Student: The target is the SH2 domain of the human tyrosine kinase FRK: WFFGAIGRSDAEKQLLYSENKTGSFLIRESESQKGEFSLSVLDGAVVKHYRIKRLDEGGFFLTRRRIFSTLNEFVSHYTKTSDGLCVKLGKPC

The starting binder is a nanobody, numbered sequentially along its chain: QVQLQESGGGLVQAGGSLRLSCAASGSISGDNIGGWYRQAPGKQRELLASINTDGLTSYADSVKDRFTISRDNAKNTVYLQINSLKPEDTAVYYCNSVFFDEHYNPTQYWGQGTQVTVSS

Here is the predicted structure of the unmutated complex.
């Protein structure tokens, strides 16, 4: 699911490819916030983007409710529950 | 300003348990996320567990079955129960408190750390 330094527009093109379904997702490096990541999720015909913030010394978070130790743990959580996302994470792009 | 003080570390035999405490003092206001990290010599600091003001918890997979985070909001104290300790758990354990502004920008406060040493 990690696509590295691809931009928002490229992430949208990748997710809108016909093999992907609602919940298909990728994680990419943020274009605007060095050291941060973005989550891009297909929701029907629309790709939605979320900023994954990072704490100094470790920790990733989407909301102020939870902090995850790794991106793998972040993905595992949001695959099991939407917990504020538009949809649960499904099959990686 | 928030000040954090860890306690409860020490030397323990493998298979043993410790309860770490993180007492907060100073200007404590609003919602925060309490957390425990550790750092072994020559390694990067790693997040072990976190708990928000409502008691919602998250754990690193490596400690999920052995460590339990809890908090007492009346005492402004966050606890980490560390069970079934292994020599690999030897590290300095740091508590952390994260406060968010209205734009969700985090401000972190750290304790000085408490040494946990697990003998075989």
């Amino acid at each position: 699911w990690f696509f590295g330094a691809i931009g928002r527009s490229d992430a949208e093109k990748q997710l809108l490819y016909s093999e992907n379904k609602t919940g298909s997702f990728l994680i990419r490096e943020s274009e605007s916030q060095k050291g941060e990541f973005s989550l891009s999720v297909l929701d029907g015909a629309v790709v939605k983007h979320y900023r994954i913030k990072r704490l100094d010394e470790g920790g990733f978070f989407l909301t102020r409710r939870r902090i995850f130790s790794t991106l793998n743990e972040f993905v595992s959580h949001y695959t099991k529950t939407s917990d504020g996302l538009c949809v649960k994470l499904g099959k990686p792009c | 300003q928030v000040q954090l003080q860890e306690s409860g570390g020490g030397l323990v035999q493998a298979g043993g348990s410790l309860r770490l405490s993180c007492a907060a003092s100073g200007s404590i206001s609003g919602d925060n996320i309490g957390g425990w990290y550790r750092q072994a010599p020559g390694k990067q600091r790693e997040l072990l567990a976190s708990i928000n003001t409502d008691g919602l918890t998250s754990y690193a997979d490596s400690v999920k079955d052995r460590f339990t985070i809890s908090r007492d909001n009346a005492k402004n104290t966050v606890y980490l129960q560390i069970n079934s300790l292994k020599p690999e758990d030897t590290a300095v354990y740091y508590c952390n408190s994260v406060f968010f502004d209205e734009h969700y920008n985090p401000t972190q406060y750290w304790g000085q750390g408490t040494q946990v040493t697990v003998s075989s």

Where do they meet?

Tutor: The site spans the target's strand residues K53, L55 and F61, acidic D56 and E57, and a loop running from R64, R65 and R66 through I67 to S69. Both CDRs and framework reach it. Every structure and binding effect here comes from computation, not experiment.

Student: What does the binder mutation Y104D do?

Tutor: Y104, in CDR3, lies against target R64, and its backbone hydrogen-bonds to target K53. The swap gives a predicted gain. D104 keeps the backbone bond and forms a salt bridge with R64, so charge pairing probably serves better than ring packing here. This variant becomes the parent sequence.

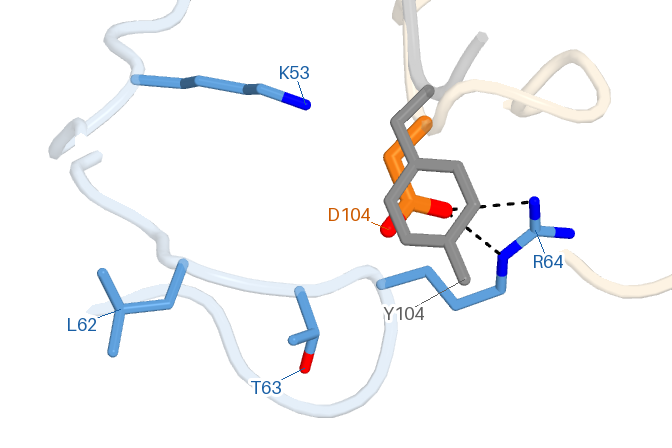
Y104D beside target K53 and R64, with the old side chain gray, the new one orange and target residues blue. Dashes in these pictures mark polar contacts in a single prediction; the text goes by what most predictions agree on, which may be fewer bonds.

Student: And E102Q?

Tutor: E102, also in CDR3, only grazes target R64. Predicted binding is essentially unchanged. Glutamine is just as peripheral, which suggests the charge contributes little. The parent sequence stays.

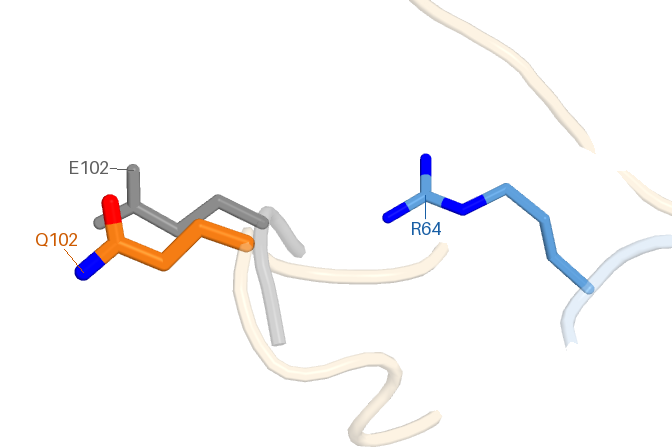
E102Q near target R64.

Student: What about I33T+E102R+Q108E?

Tutor: I33, in CDR1, rests on target R64 and I67, while E102 skims R64. In CDR3, Q108 contacts target L55 and hydrogen-bonds to the backbone of target D56. The result is a large predicted loss, with no reliable pose to inspect. E108 might be repelled by the target's D56 and E57, but the three mutations can't be separated.

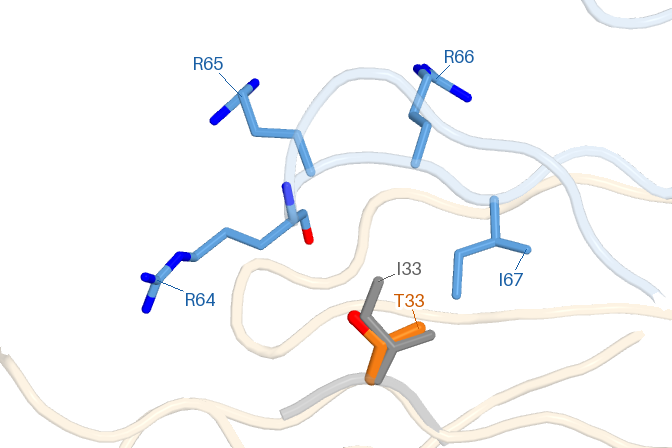
Overlay of I33T with target R64, R65, R66 and I67.

Student: How does I33R+D101S+D104V fare?

Tutor: I33 touches target R64 and I67, the backbone of CDR3's D101 bonds to R64, and D104 pairs with that arginine. A large loss is predicted, and the binder has no dependable placement. Removing two acids and adding an arginine plausibly clashes with such a positive loop.

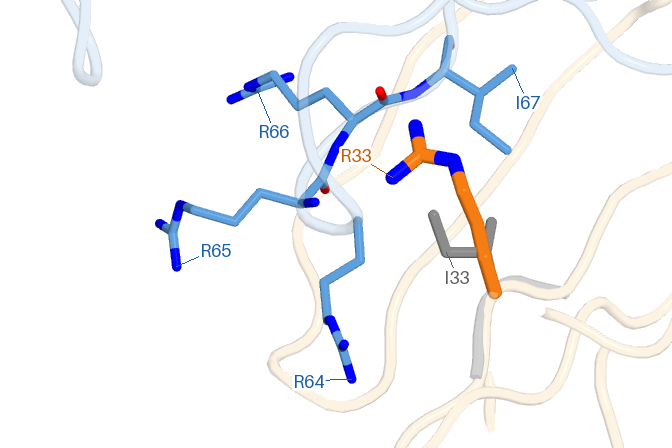
Overlay of I33R with the target loop from R64 to I67.

Student: What happens with T57D+F100Y?

Tutor: T57, in CDR2, bonds through its backbone to target R66. F100, in CDR3, sits against target F61 and R64. Together they bring a predicted loss. Both new residues keep those contacts, so the contacts don't explain it. Burying tyrosine's hydroxyl could be costly, but D57 may equally be responsible.

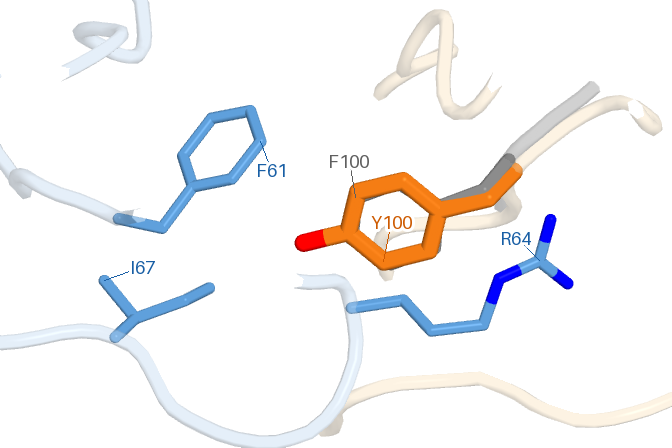
F100Y among target F61, R64 and I67.

Student: And I33F+Q108W?

Tutor: I33 leans on target R64 and I67, and Q108 on target L55, with its bond to the D56 backbone. This comes out as a predicted loss, and the binder shifts. F33 retains only I67, while W108 meets L55 and E57 without the hydrogen bond. CDR1 and CDR2 pick up contacts, but framework Y37 leaves target G58 and framework R45 leaves target E57. The larger rings may push the framework off its seat.

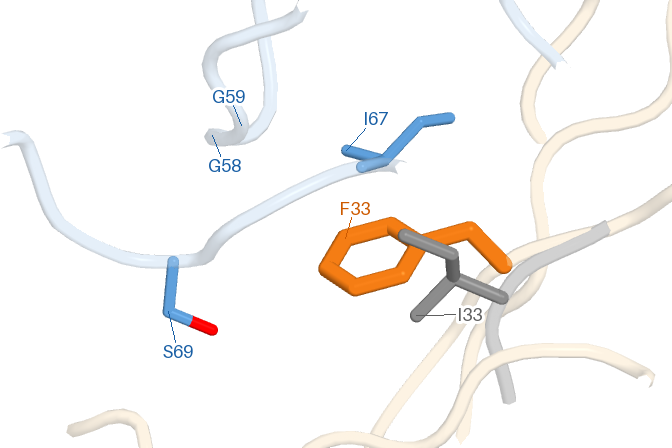
Overlay of I33F with target G58, G59, I67 and S69.

Student: What does N52K+F100Y do?

Tutor: N52, in CDR2, hydrogen-bonds to the backbone of target R65, and F100 contacts target F61 and R64. The predicted loss is large. The binder docks differently, with K52 pairing with target E12 and Y100 against target R8 and H49. A lysine facing the arginine loop may disfavor the original pose, though its effect isn't isolated.

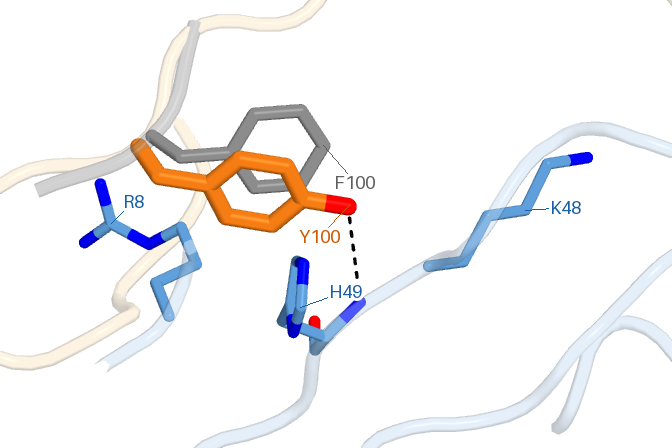
Overlay of F100Y with target R8, K48 and H49.

Student: How about D54E+V98K+F100Y?

Tutor: D54, in CDR2, has no consistent partner. V98, in CDR3, touches target L55, and F100 lies on target F61 and R64. Here the calculation gives a large predicted loss and no trustworthy pose. Lysine would put a charge against a hydrophobic leucine, which is one possible cause.

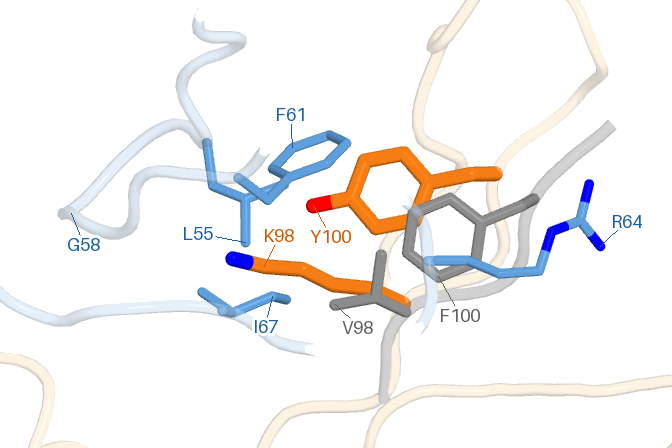
Overlay of F100Y and V98K with target L55, F61, R64 and I67.

Student: And L56M+D101R+P106Y?

Tutor: L56, in CDR2, brushes target R65 and R66. D101 has its backbone bond to target R64, and CDR3's P106 rests on target L55 and F61. A predicted loss follows. M56 contacts R65, and the other two keep their partners. However, binder D104 loses its R64 salt bridge and its hydrogen bond to target K53, while binder S58 trades its R66 bond for one to the target's I67 backbone. Adding a positive charge or removing the rigid proline may have rearranged CDR3.

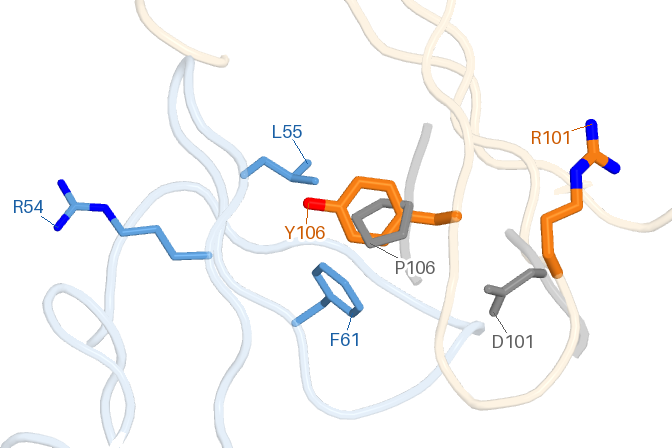
P106Y and D101R with target R54, L55 and F61.

Student: What comes of I33T+S58T?

Tutor: I33 contacts target R64 and I67, and S58, in CDR2, hydrogen-bonds to target R66. The pair yields a predicted gain and becomes the parent sequence. T33 still touches I67. T58 keeps the bond and also reaches target F68, probably through its added methyl. Binder D31 gains a salt bridge with R64, perhaps because the smaller T33 leaves room, and binder L56 and D104 settle against R65 and R64 respectively. Neither mutation can take sole credit.

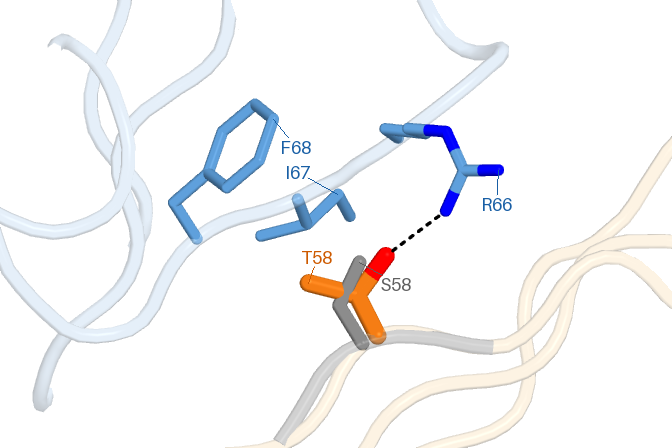
S58T beside target R66, I67 and F68.

Student: What about T58S+D104Y+Q108E?

Tutor: T58 engages target R66 and F68, D104 holds target R64 by salt bridge and hydrogen bond, and Q108 meets target L55 and D56. This is a large predicted loss, with the pose unresolved. Two mutations undo earlier changes, probably giving up their contacts. Q108E has now appeared in two variants without a clear pose, which makes it suspect, though it is never tested alone.

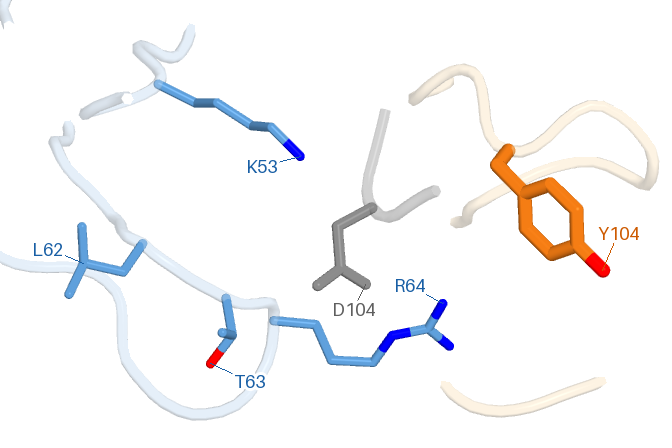
Overlay of D104Y with target K53, L62, T63 and R64.

Student: And D31E+F100Y?

Tutor: D31, in CDR1, forms a salt bridge with target R64, and F100 sits against target F61 and R64. Although both changes are conservative, they produce a large predicted loss. The binder relocates, with E31 pairing with target R8 and Y100 meeting target R8 and H49. That repeats the tyrosine's placement in N52K+F100Y, hinting that it favors a competing pose.

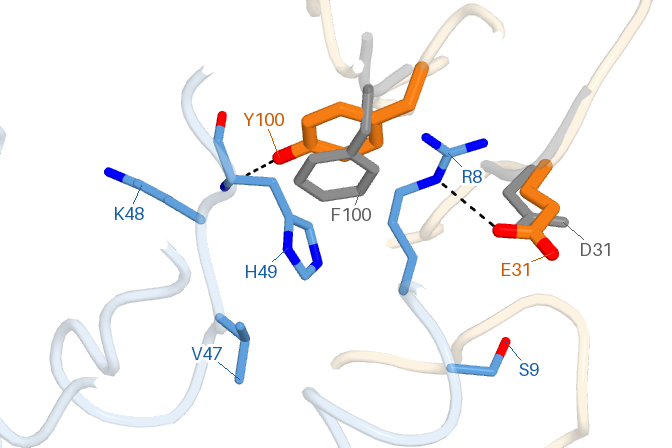
Overlay of F100Y and D31E with target R8, K48 and H49.

Student: How does S50D+F100Y+D104M do?

Tutor: S50, in CDR2, hydrogen-bonds to the backbone of target I67. F100 touches target F61 and R64, and D104 pairs with R64. The variant shows a large predicted loss and a different pose. D50 pairs with target R65, Y100 moves to target T63 and G84, and M104 lies among target Y50, L62, G84 and L85. Changing two R64 partners together probably undermines the original arrangement.

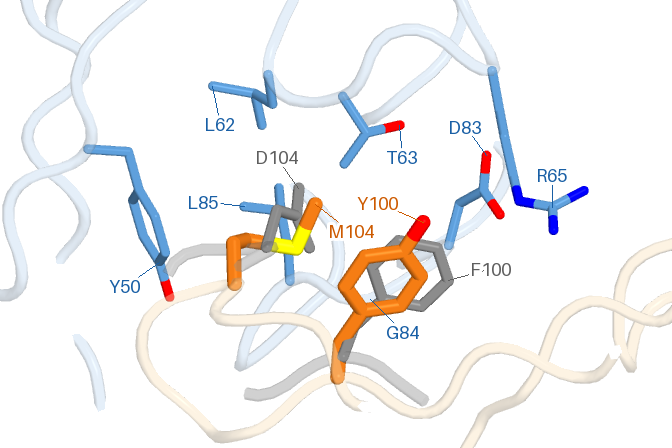
Overlay of D104M and F100Y with target Y50, L62, T63, G84 and L85.

Student: What does L56P+F99Q+E102R give?

Tutor: L56 lies on target R65, F99 in CDR3 has no lasting contact, and E102 is at the fringe of target R64. The outcome is a predicted gain, making this the parent sequence. P56 contacts both R65 and R66, while Q99 and R102 remain peripheral. Binder T33 and N52 now bond to the R64 backbone, although N52's bond to R65 and T58's to R66 disappear. Proline may stiffen CDR2 in a suitable shape, but the other mutations could contribute.

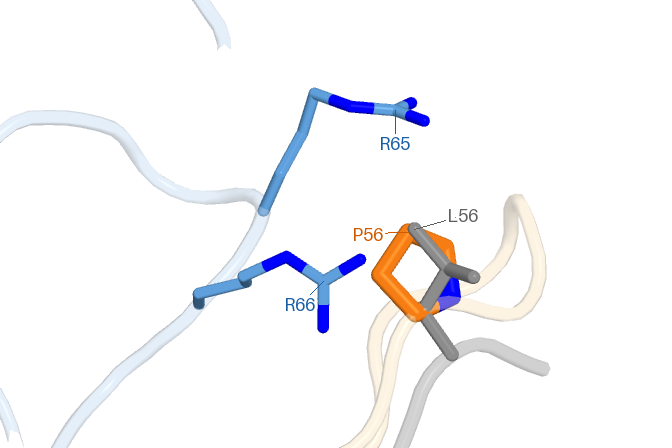
L56P beside target R65 and R66.

Student: And D104V alone?

Tutor: D104 has its salt bridge to target R64 and its backbone bond to target K53. This single change causes a large predicted loss and leaves no credible pose. Valine cannot pair with arginine. The starting design docks with an uncharged tyrosine here, though, so valine may also lack its reach or distort the loop.

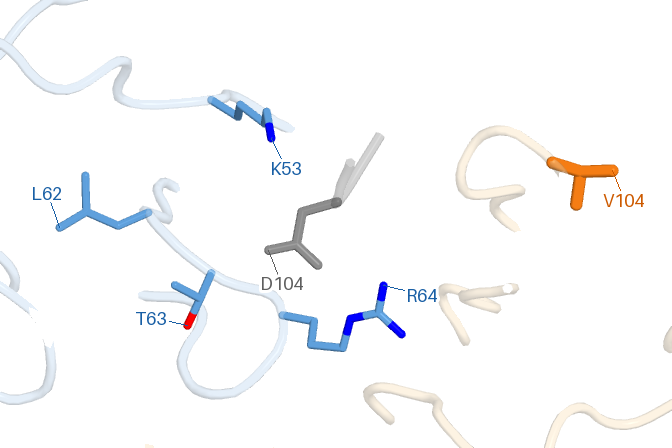
Overlay of D104V with target K53, L62, T63 and R64.

Student: What about D101M+D104E?

Tutor: D101 bonds to target R64 through its backbone, and D104 links target K53 and R64. The predicted loss is large, and the pose is uncertain. Glutamate keeps the charge, so either its extra length fits poorly or D101's side chain matters more than its backbone contact suggests.

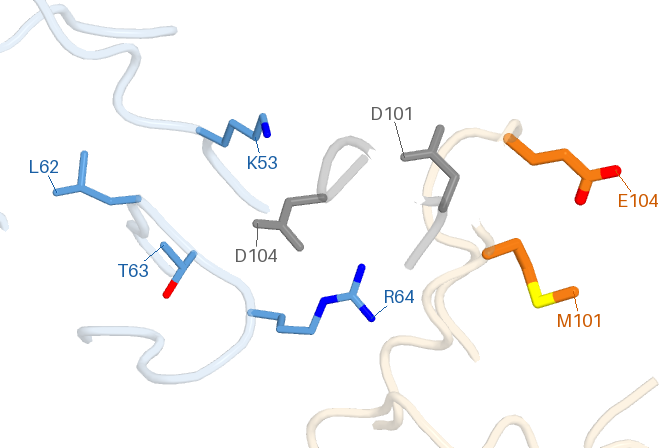
Overlay of D104E and D101M with target K53, L62, T63 and R64.

Student: Which design comes out best overall?

Tutor: The one carrying I33T+L56P+S58T+F99Q+E102R+Y104D, which has a confidently modelled interface and a large predicted gain over the start: QVQLQESGGGLVQAGGSLRLSCAASGSISGDNTGGWYRQAPGKQRELLASINTDGPTTYADSVKDRFTISRDNAKNTVYLQINSLKPEDTAVYYCNSVQFDRHDNPTQYWGQGTQVTVSS

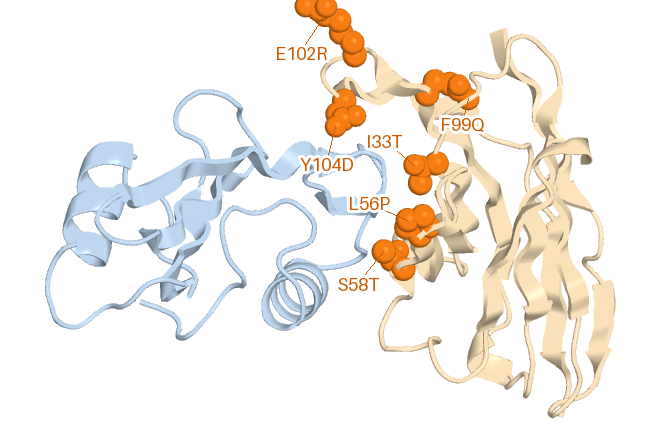
The whole final complex, with the target pale blue, the binder pale orange and side chains that differ from the start as orange spheres.

Student: So what does this target want from a binder?

Tutor: The predictions favor short acidic side chains around its arginine loop. Binder D104 and D31 pair with target R64, and binder D54 with target R65. Aspartate at 104 has the clearest support, since single mutations test it. Compact binder residues, T33, S50, N52 and T58, hydrogen-bond to the loop's backbone, while P56 fits against its arginines.

On the hydrophobic patch, the predictions favor keeping binder V98, F100, P106 and Q108 over target L55 and F61. The framework matters too, with Y37, R45 and W110 around target E57 and L47 on target I67 and S69. Binder positions 99 and 102 appear more tolerant.

They disfavor valine at 104 and, less certainly because the mutations come in groups, positive charges at 33, 52, 98 or 101, an acid at 108, and bulky rings at 33, 106 or 108. Every variant containing F100Y is a predicted loss, so phenylalanine is the favored choice there.